# Maturing a Nanobody Against AZC_3085, One Substitution at a Time

The target is the EAL domain of the uncharacterized protein AZC_3085 from *Azorhizobium caulinodans*, and the binder is a nanobody, numbered sequentially along its chain.

Target sequence: RLELEMALRDVIQRRTSALSLHYQPVVSARTGGLVGFEALVRWYSETHGPVSPALFVPLAEAGGFAERLGAWVIETAISACAGWNVRRRAHGLAPWHIAINLSATEVVAPDLIERVRQTMAFHGLPPQCVCFELTESAILNQPEIAIETLSRLRALGCTTAIDDFGTGYSSLSYLQRLPMDVLKIDRSFVLDMVDNSRSREIVRVMIEMAHGLGMSVVAEGVETTGALQILRQMGCDRAQGFLFGRAMPGDVAGTLPETLA

Starting nanobody, the first working design: QVQLVESGGGLVQAGGSLRLSCAASGSIYSINEAGWYRQAPGKERELVAAIDSDGITNYADSVKGRFTISRDNAKNTVYLQMNSLKPEDTAVYYCNFDIPNNPNRPGVYQNYWGKGTPVTVSS

The two are predicted to dock like this:
């Protein structure tokens, strides 16, 4: 643990090629059209091999360098998306969007908003192409500050998403007060609904609720055409999962066709 | 508040054609995605056709080659051309638009449903 934390700190400080971003496609549930990507951090340690984000992201938070890691992620993801969209605009196509995860530590960092604004301006990426995702638990860590930060990100023109929804608490009163544009349905619900009619009804209610609150919905963990067809019947907006592709390097992501299926 | 209004439904003989239209009743800035759904009595609602802002389309297998979805962005109107109609196409047809909610936040969409237009295909 301490060896891995020190190795991660060194990699972040030196900015070596051991850290990279991979991008998982997000599609329209209705058409299968590629809408954009979620940026996912990857670490290949020379000593420890590939290190799961589930292991090293908490280490970055505990070690006090989550903000530095987050700054690199934001810069890299925005740069990649800006590059894709130069090519797309040349062909008269709608821009792709990029979803970027924020940690509990990052959301309360005082320089986040100005750094995001400067990064988007520098790379020429319109804010409406950028979505910031935050888990329920990350918001609850310091809710007053998190809500203010999310409101300021929305004021810049970015969108905001609540991630892993349904794995924590689900007070409707609390949810309606959050400055969120997107609700992401956790993969556990989406996988379970195929064979479980009760789970299917829960997913349907989540979609209806999100739409009633003015939010759009992304369903995670879509692995079969059967799951996609169920989501289509429910009016789900977007989907991601292995049916459409796993996370991939940015140069590969940029070559994907307009429709995935 | 935005309301979607379908038109063009009615009674038609098998083999005939109908063209459905869907337009918003208020001022809207654009349509992101649009779709046509149908629901026959006692059946689940199904997606018939969808079209995105790039013109990418998707069709149910039962209507491929017979139905065509199109959009007129200048009029913010979406059409469903239904050819070679069969009695099995009898249903209430609903349009569904994904529309920017606020011009100052162009990445925020709200989903709207029409009230439906009945289509009856007689043998």
């Amino acid at each position: 643990r301490l060896e891995l934390e020190m190795a991660l700190r060194d990699v972040i400080q030196r900015r070596t090629s051991a850290l990279s971003l991979h991008y998982q496609p997000v599609v329209s549930a209705r058409t299968g059209g590629l809408v954009g990507f979620e940026a996912l951090v990857r670490w290949y340690s020379e000593t420890h091999g590939p290190v799961s984000p589930a292991l090293f992201v908490p280490l970055a938070e505990a070690g006090g360098f989550a903000e530095r890691l987050g700054a690199w992620v934001i810069e890299t993801a925005i740069s990649a998306c800006a590059g894709w969209n130069v090519r797309r605009r040349a062909h008269g196509l709608a821009p792709w969007h990029i979803a970027i995860n924020l940690s509990a530590t990052e959301v309360v960092a005082p320089d986040l908003i100005e750094r995001v604004r400067q990064t988007m301006a520098f790379h020429g990426l319109p804010p409406q192409c950028v979505c910031f995702e935050l888990t329920e638990s990350a918001i609850l860590n310091q809710p007053e500050i998190a809500i203010e930060t999310l409101s300021r990100l929305r004021a810049l023109g970015c969108t905001t998403a609540i991630d892993d929804f349904g794995t924590g608490y689900s007070s409707l009163s609390y949810l309606q007060r959050l400055p969120m544009d997107v609700l992401k349905i956790d993969r556990s619900f989406v996988l379970d609904m195929v064979d479980n009619s009760r789970s299917r009804e829960i997913v349907r209610v989540m979609i209806e609720m999100a739409h009633g609150l003015g939010m759009s919905v992304v369903a995670e963990g879509v692995e079969t055409t059967g799951a996609l067809q169920i989501l289509r019947q429910m009016g789900c907006d977007r989907a991601q999962g292995f049916l459409f592709g796993r996370a991939m390097p940015g140069d590969v992501a940029g070559t994907l066709p307009e429709t995935l299926a | 508040q935005v309301q979607l209004v379908e038109s063009g439904g009615g009674l038609v003989q098998a083999g005939g054609s109908l063209r459905l239209s869907c337009a918003a009743s208020g001022s809207i800035y654009s349509i992101n995605e649009a779709g046509w759904y149908r629901q026959a009595p006692g059946k689940e609602r199904e997606l018939v056709a969808a079209i995105d802002s790039d013109g990418i389309t998707n069709y149910a297998d039962s209507v491929k080659g017979r139905f065509t979805i199109s959009r007129d962005n200048a009029k913010n109107t979406v059409y469903l051309q239904m050819n070679s109609l069969k009695p099995e196409d009898t249903a209430v047809y609903y349009c569904n638009f994904d529309i920017p909610n606020n011009p100052n936040r162009p990445g925020v969409y709200q989903n709207y449903w029409g009230k439906g237009t009945p289509v009856t295909v007689s043998s």

Every structure and every outcome below was computed; none was measured in an assay.

## Arg105→Lys

Relative to the working design, the Arg105→Lys substitution was predicted to make the interaction with the target weaker. Position 105 lies in CDR3. In the working design, the binder's Arg105 formed a salt bridge with the target's Asp181 and hydrogen bonds to the backbone of Arg154 and Cys158. It also packed against Arg154, despite the like charge there. With lysine, the model could not place the interface with confidence, so no replacement contacts can be read from it. Lysine keeps the positive charge but has fewer hydrogen-bonding groups than arginine, which may be why charge alone did not suffice. The starting design stayed in place as the working design.

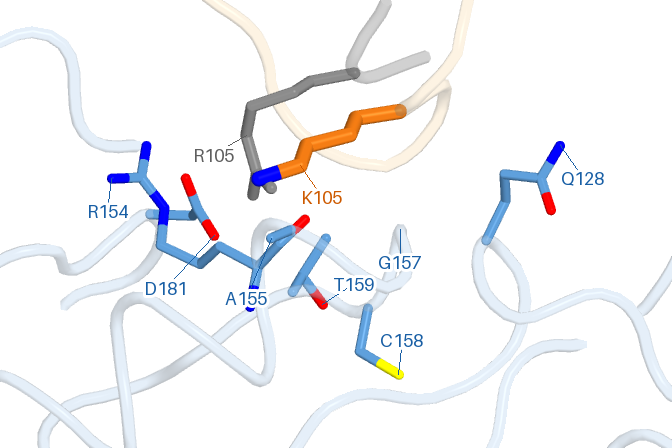
Arg105→Lys near the target's Arg154, Cys158 and Asp181, with the old side chain in gray, the new one in orange and the target's residues in blue. Throughout, dashed lines are the polar contacts of just the one model drawn; the text goes by what most predictions agree on, which may be fewer bonds.

## Asp98→Glu

For binding to the target, Asp98→Glu was predicted to be beneficial, and by a large margin. This residue is also in CDR3. The original aspartate had one notable neighbor on the target, Asp237, which carries the same negative charge. The glutamate still sat near Asp237, but it now formed salt bridges with the target's Arg30 and Arg238. Elsewhere in CDR3, the binder's Asn111 gained hydrogen bonds to Arg30, His211 and Asp237. Glutamate has the same charge as aspartate on a longer side chain, and that extra reach probably helped it pair with the two arginines. The design carrying Glu98 became the new working design.

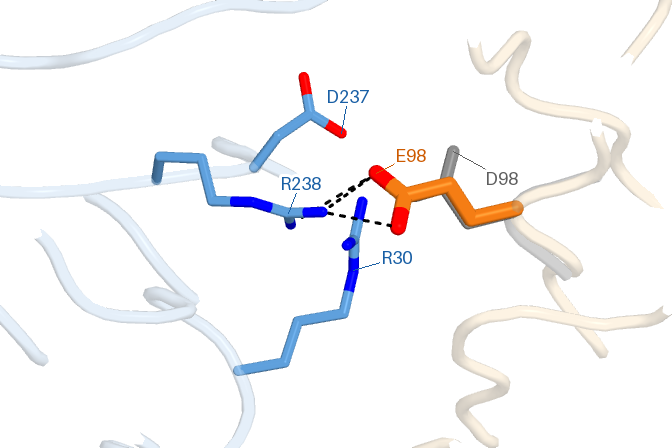
Asp98→Glu beside the target's Arg30, Asp237 and Arg238.

## Ile51→Asn

The Ile51→Asn design was predicted to bind the target about as well as the working design. Position 51 is in CDR2, where the isoleucine made only slight contact with the target's Thr31. The asparagine touched Thr31 just as lightly. The one recorded difference lay nearby: the binder's Asp54 lost its hydrogen bond to the backbone of Ala94. Swapping a greasy side chain for a polar one probably mattered little because this position has so little contact with the target. The substitution was not carried forward.

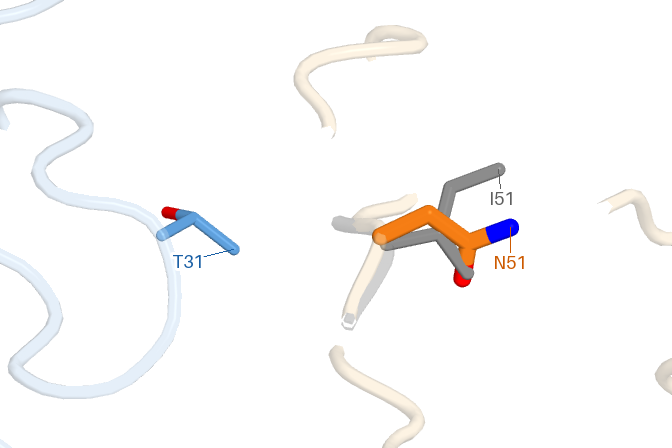
Ile51→Asn near the target's Thr31.

## Arg105→Trp

Arg105→Trp, predicted outcome: loss of affinity. This substitution returned to the CDR3 arginine, with its salt bridge to Asp181, its hydrogen bonds to the backbone of Arg154 and Cys158, and its packing against Arg154. The tryptophan replaced all of these with packing against the target's Gly157. Tryptophan is large and aromatic but uncharged, so it could not pair with Asp181, and the new packing apparently did not make up for that. The working design kept its arginine.

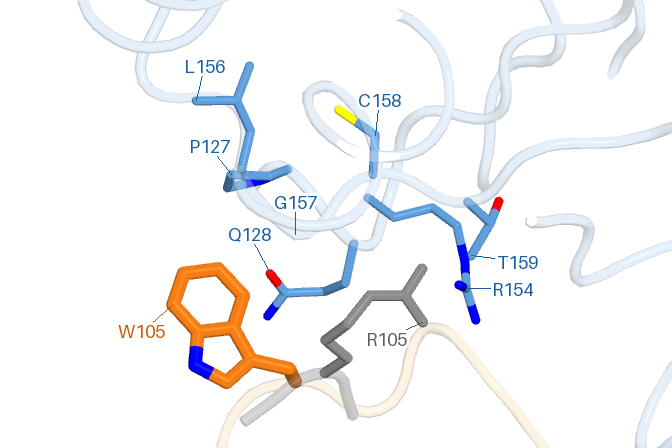
Arg105→Trp near the target's Arg154, Gly157 and Cys158.

## Asn32→Trp

With Asn32→Trp, interaction with the target was predicted to be strongly disfavored. Asn32 belongs to CDR1, and in the working design it only grazed the target's Arg238. The tryptophan packed against Ala94 instead. Next to it, the binder's Glu33 gained packing against Arg30 but lost its salt bridge with Arg238. A plausible reading is that a much bulkier side chain disturbed its charged neighbor, at a cost greater than the value of the new packing. The design was set aside, and asparagine stayed at position 32.

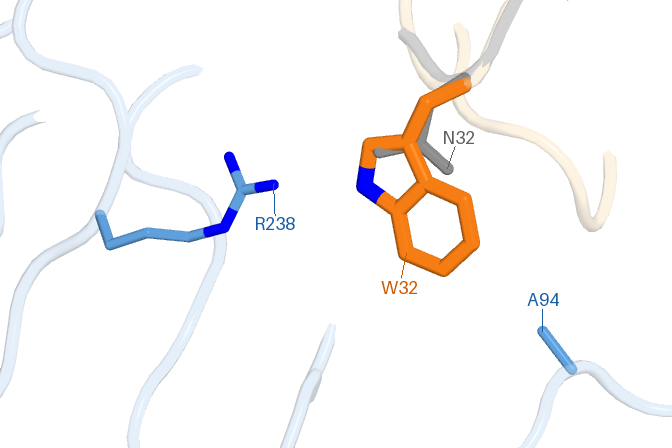
Asn32→Trp near the target's Ala94 and Arg238.

## Ile51→Tyr

Ile51→Tyr was predicted to be neutral for binding. The starting point was the same CDR2 isoleucine, in light contact with the target's Thr31. The tyrosine made no more of that contact than the isoleucine had. Its neighbor, the binder's Asp52, gained a hydrogen bond to Thr31 and packed against it, yet the predicted binding did not shift. Like the asparagine tried here earlier, the tyrosine suggests that this position has little influence on the interface. Isoleucine remained in the working design.

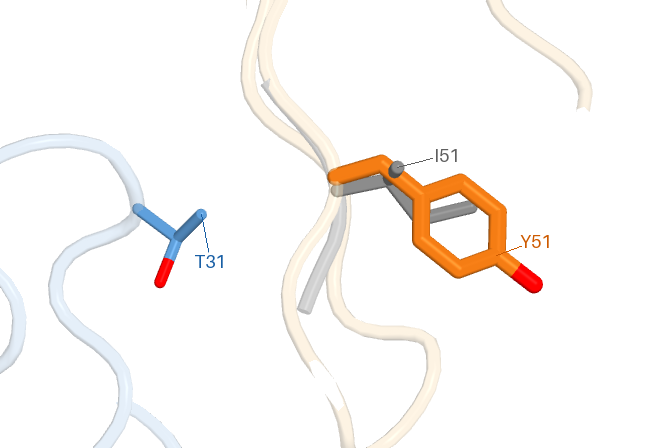
Ile51→Tyr near the target's Thr31.

## Tyr109→Glu

Relative to the working design, Tyr109→Glu was predicted to make the interaction with the target much weaker. Tyr109 is in CDR3, where it lightly touched the target's Gly214, Ser216 and Arg238. The glutamate kept only a slight contact with Ser216. A negative charge might have been expected to pair with Arg238, but no such salt bridge appeared. The binder's Asn96 also lost its hydrogen bond to Arg30. Placing a charge at an interface without giving it a partner is usually costly, and that may be part of the explanation. The tyrosine was kept.

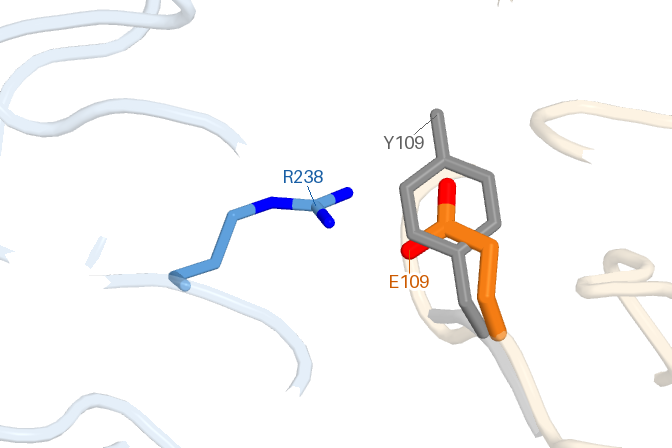
Tyr109→Glu near the target's Arg238.

## Asn58→Glu

For binding to the target, Asn58→Glu was predicted to be strongly detrimental. In the working design, this CDR2 asparagine made a hydrogen bond to the backbone of the target's Arg30 and packed against Thr31. The glutamate had only faint contact with Arg30, Thr31 and Arg232, and it formed no salt bridge with either arginine. The losses spread through CDR2: Asp54 gave up its salt bridge with Arg88 and its hydrogen bond to the backbone of Ala94, while Ile56 no longer packed against Glu258. The larger, charged side chain probably fitted this spot less well than the compact, neutral asparagine. The working design was unchanged.

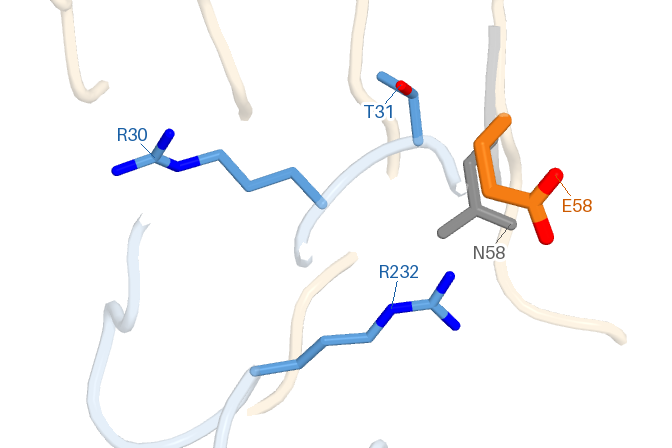
Asn58→Glu near the target's Arg30, Thr31 and Arg232.

## Tyr109→Leu

The Tyr109→Leu design was predicted to bind the target better, probably, than the working design. The CDR3 tyrosine had made slight contacts with Gly214, Ser216 and Arg238. The leucine still brushed against Ser216 and Arg238 but no longer reached Gly214. No new contact appeared anywhere, so the contacts do not explain the gain. What can be said is that an uncharged, hydrophobic side chain was tolerated here, whereas glutamate was not. Leu109 was carried forward alongside Glu98 in a new working design.

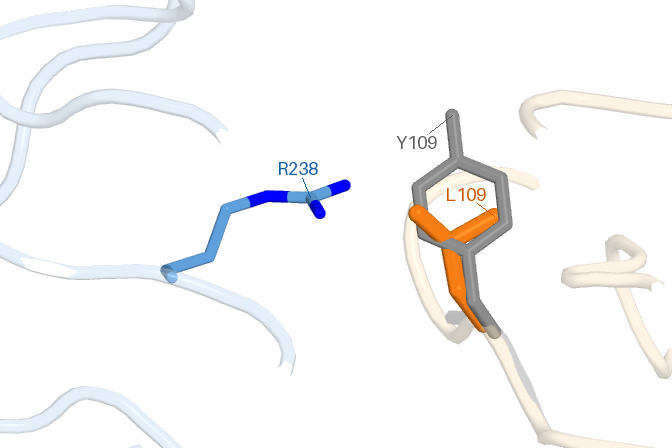
Tyr109→Leu near the target's Arg238.

## Pro106→Tyr

Pro106→Tyr, predicted outcome: a large loss of affinity. Pro106 sits in CDR3 and packed against the target's Gln128. The tyrosine barely met that residue. Other parts of the loop appeared to gain: the backbone of the binder's Asn104 formed a hydrogen bond to Gln128, Arg105 packed against Gly157, and Val108 packed against Thr159. Those additions would not suggest so large a drop, and the lost proline packing seems too small to account for it alone. The contacts therefore leave this result largely unexplained. Proline stayed in the working design.

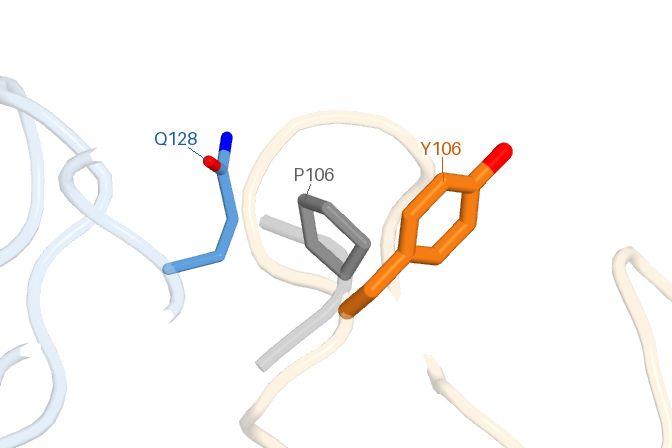
Pro106→Tyr near the target's Gln128.

## Asp52→Ile

With Asp52→Ile, interaction with the target was predicted to be strongly disfavored. Asp52 is a CDR2 residue that only skimmed the target's Thr31. The isoleucine packed against Thr31 more fully, and at a distance the binder's Glu44 gained a salt bridge with Arg204. Against this, Asp54 lost its salt bridge with Arg88, its packing against Leu93 and its hydrogen bond to the backbone of Ala94. Trading a charged side chain for a hydrophobic one may have upset this polar stretch of CDR2, outweighing the extra contact with Thr31. The aspartate was retained.

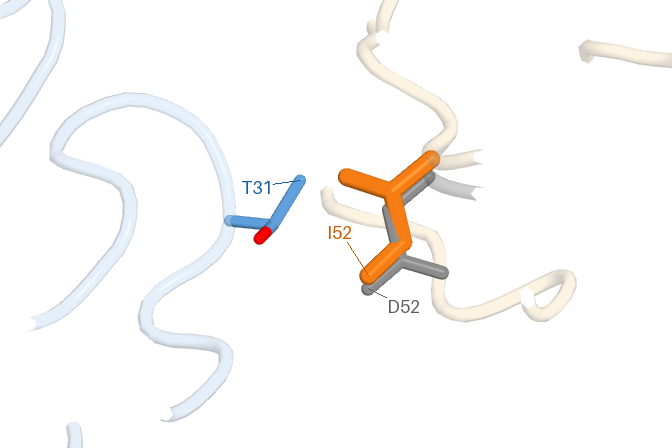
Asp52→Ile near the target's Thr31.

## Glu33→Asp

Glu33→Asp was predicted to be neutral for binding. In CDR1, Glu33 made a hydrogen bond to the target's Ser28 and salt bridges with Arg30 and Arg238. The aspartate preserved all three interactions and added packing against Arg30. Both side chains are negatively charged, and keeping that charge between two arginines probably explains why so little changed. With no predicted advantage, the substitution was not adopted, and Glu33 remained.

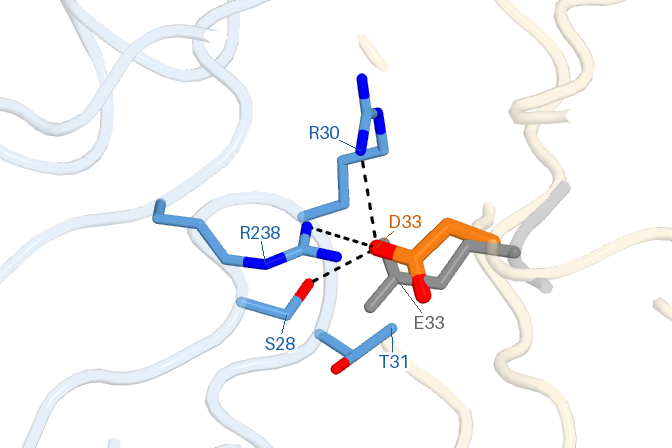
Glu33→Asp near the target's Ser28, Arg30 and Arg238.

## Val108→Gly

Relative to the working design, Val108→Gly was predicted to make the interaction with the target neither stronger nor weaker. The CDR3 valine packed against the target's Asp181. Glycine, which has no side chain beyond a hydrogen, left only slight contact with Asp181 and Thr159. A hydrophobic side chain resting on a charged residue may have contributed little to begin with, so its removal cost little. The valine stayed in the working design.

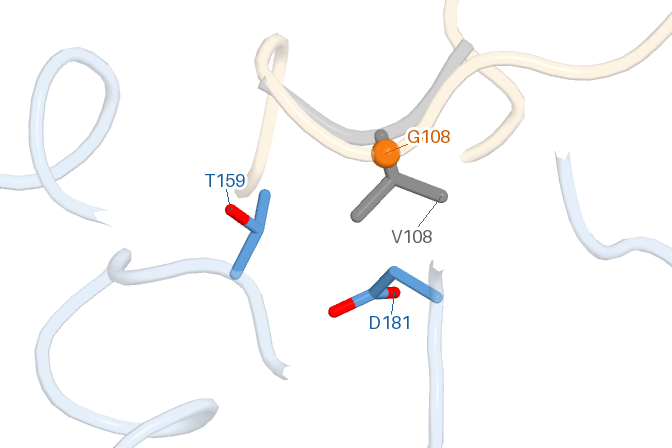
Val108→Gly near the target's Thr159 and Asp181.

## Asp52→Phe

For binding to the target, Asp52→Phe was predicted to be strongly detrimental. The CDR2 aspartate had been in slight contact with Thr31. With phenylalanine in its place, the model gave no reliable placement of the binder, so the new side chain's contacts cannot be described. Phenylalanine, like the isoleucine tried here before, is hydrophobic and uncharged, and both results fit the idea that this position suits a polar or charged side chain. The aspartate was kept once more.

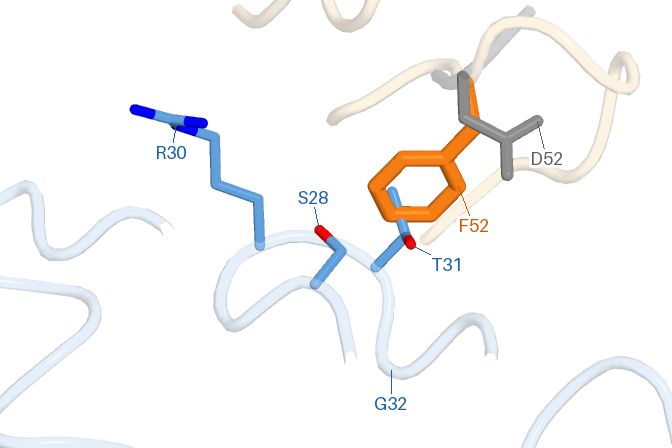
Asp52→Phe near the target's Arg30 and Thr31, with the variant laid onto the earlier design's pose.

## Arg105→Glu

The Arg105→Glu design was predicted to bind the target worse, probably, than the working design. This substitution reversed the charge of the CDR3 arginine. The glutamate formed a salt bridge with the target's Arg154, a residue whose charge had matched that of the original arginine. It gave up the salt bridge with Asp181 and the hydrogen bonds to the backbone of Arg154 and Cys158, and the binder's Gln110 stopped packing against Gly214. One new salt bridge probably could not repay the loss of several interactions, especially with a negative charge now facing Asp181's side of the site. The arginine remained.

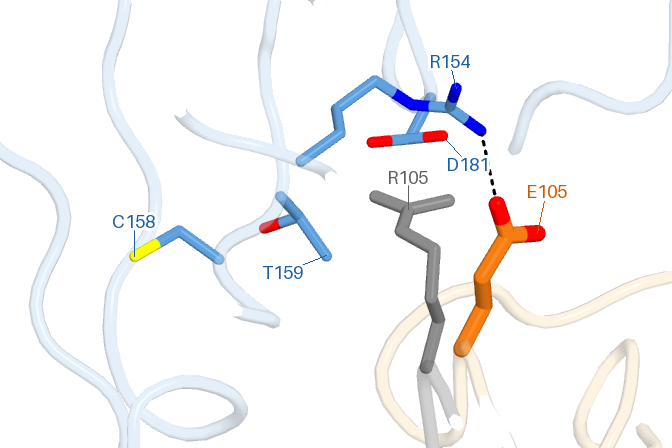
Arg105→Glu near the target's Arg154, Cys158 and Asp181.

## Arg105→Tyr

Arg105→Tyr, predicted outcome: loss of affinity. The tyrosine still packed against the target's Arg154, as the arginine had. The salt bridge with Asp181 and the hydrogen bonds to the backbone of Arg154 and Cys158 were gone, and Gln110 again lost its packing against Gly214. Tyrosine is polar and aromatic but carries no positive charge to pair with Asp181, which is the likeliest reason for the drop. The working design was left as it stood.

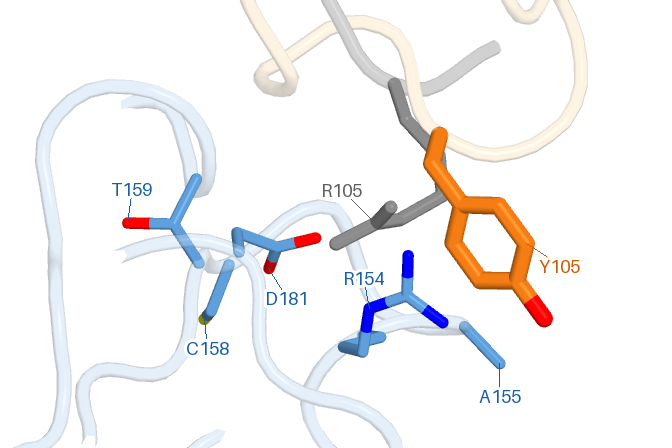
Arg105→Tyr near the target's Arg154, Cys158 and Asp181.

## The final design

The best design overall carried two substitutions, Asp98→Glu and Tyr109→Leu, and was predicted to bind far better than the starting nanobody.

Final sequence: QVQLVESGGGLVQAGGSLRLSCAASGSIYSINEAGWYRQAPGKERELVAAIDSDGITNYADSVKGRFTISRDNAKNTVYLQMNSLKPEDTAVYYCNFEIPNNPNRPGVLQNYWGKGTPVTVSS

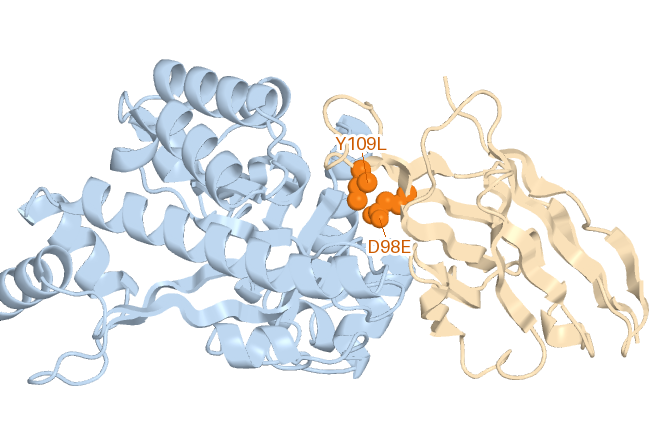
The whole final complex, with the target in pale blue, the binder in pale orange, and the side chains that differ from the start shown as orange spheres.

## What this target wants from a binder

The predictions favor negative charge opposite the target's Arg30 and Arg238. Glu98 and Glu33 both pair with these arginines in the final model. At position 98, glutamate was preferred to aspartate; at position 33, the two were equivalent, so charge appears to matter more there than length.

At position 105, the predictions favor arginine specifically. Lysine, tryptophan, glutamate and tyrosine were all expected to weaken binding. Positive charge suits Asp181, but the lysine result suggests that arginine's hydrogen bonds matter too.

In CDR2, the predictions favor keeping Asn58 and Asp52. Glutamate at 58 and hydrophobic side chains at 52 were expected to be costly, and where contacts could be seen, Asp54 lost its hold on Arg88. Asp54 itself was never substituted, so its importance is only inferred.

At position 109, leucine was favored over tyrosine, and glutamate was strongly disfavored. This points toward an uncharged side chain, though the contacts do not show why leucine did better. Pro106 is best left alone on present evidence, as is Asn32, where a bulky tryptophan was poorly tolerated; each rests on a single substitution.

Positions 51 and 108 appear permissive, which makes them unpromising places to look for large gains. The broader lesson is to match the target's charges with side chains of the right reach, and to be wary of new bulk or unpaired charge: a substitution that adds a contact can still be predicted to weaken the whole interface.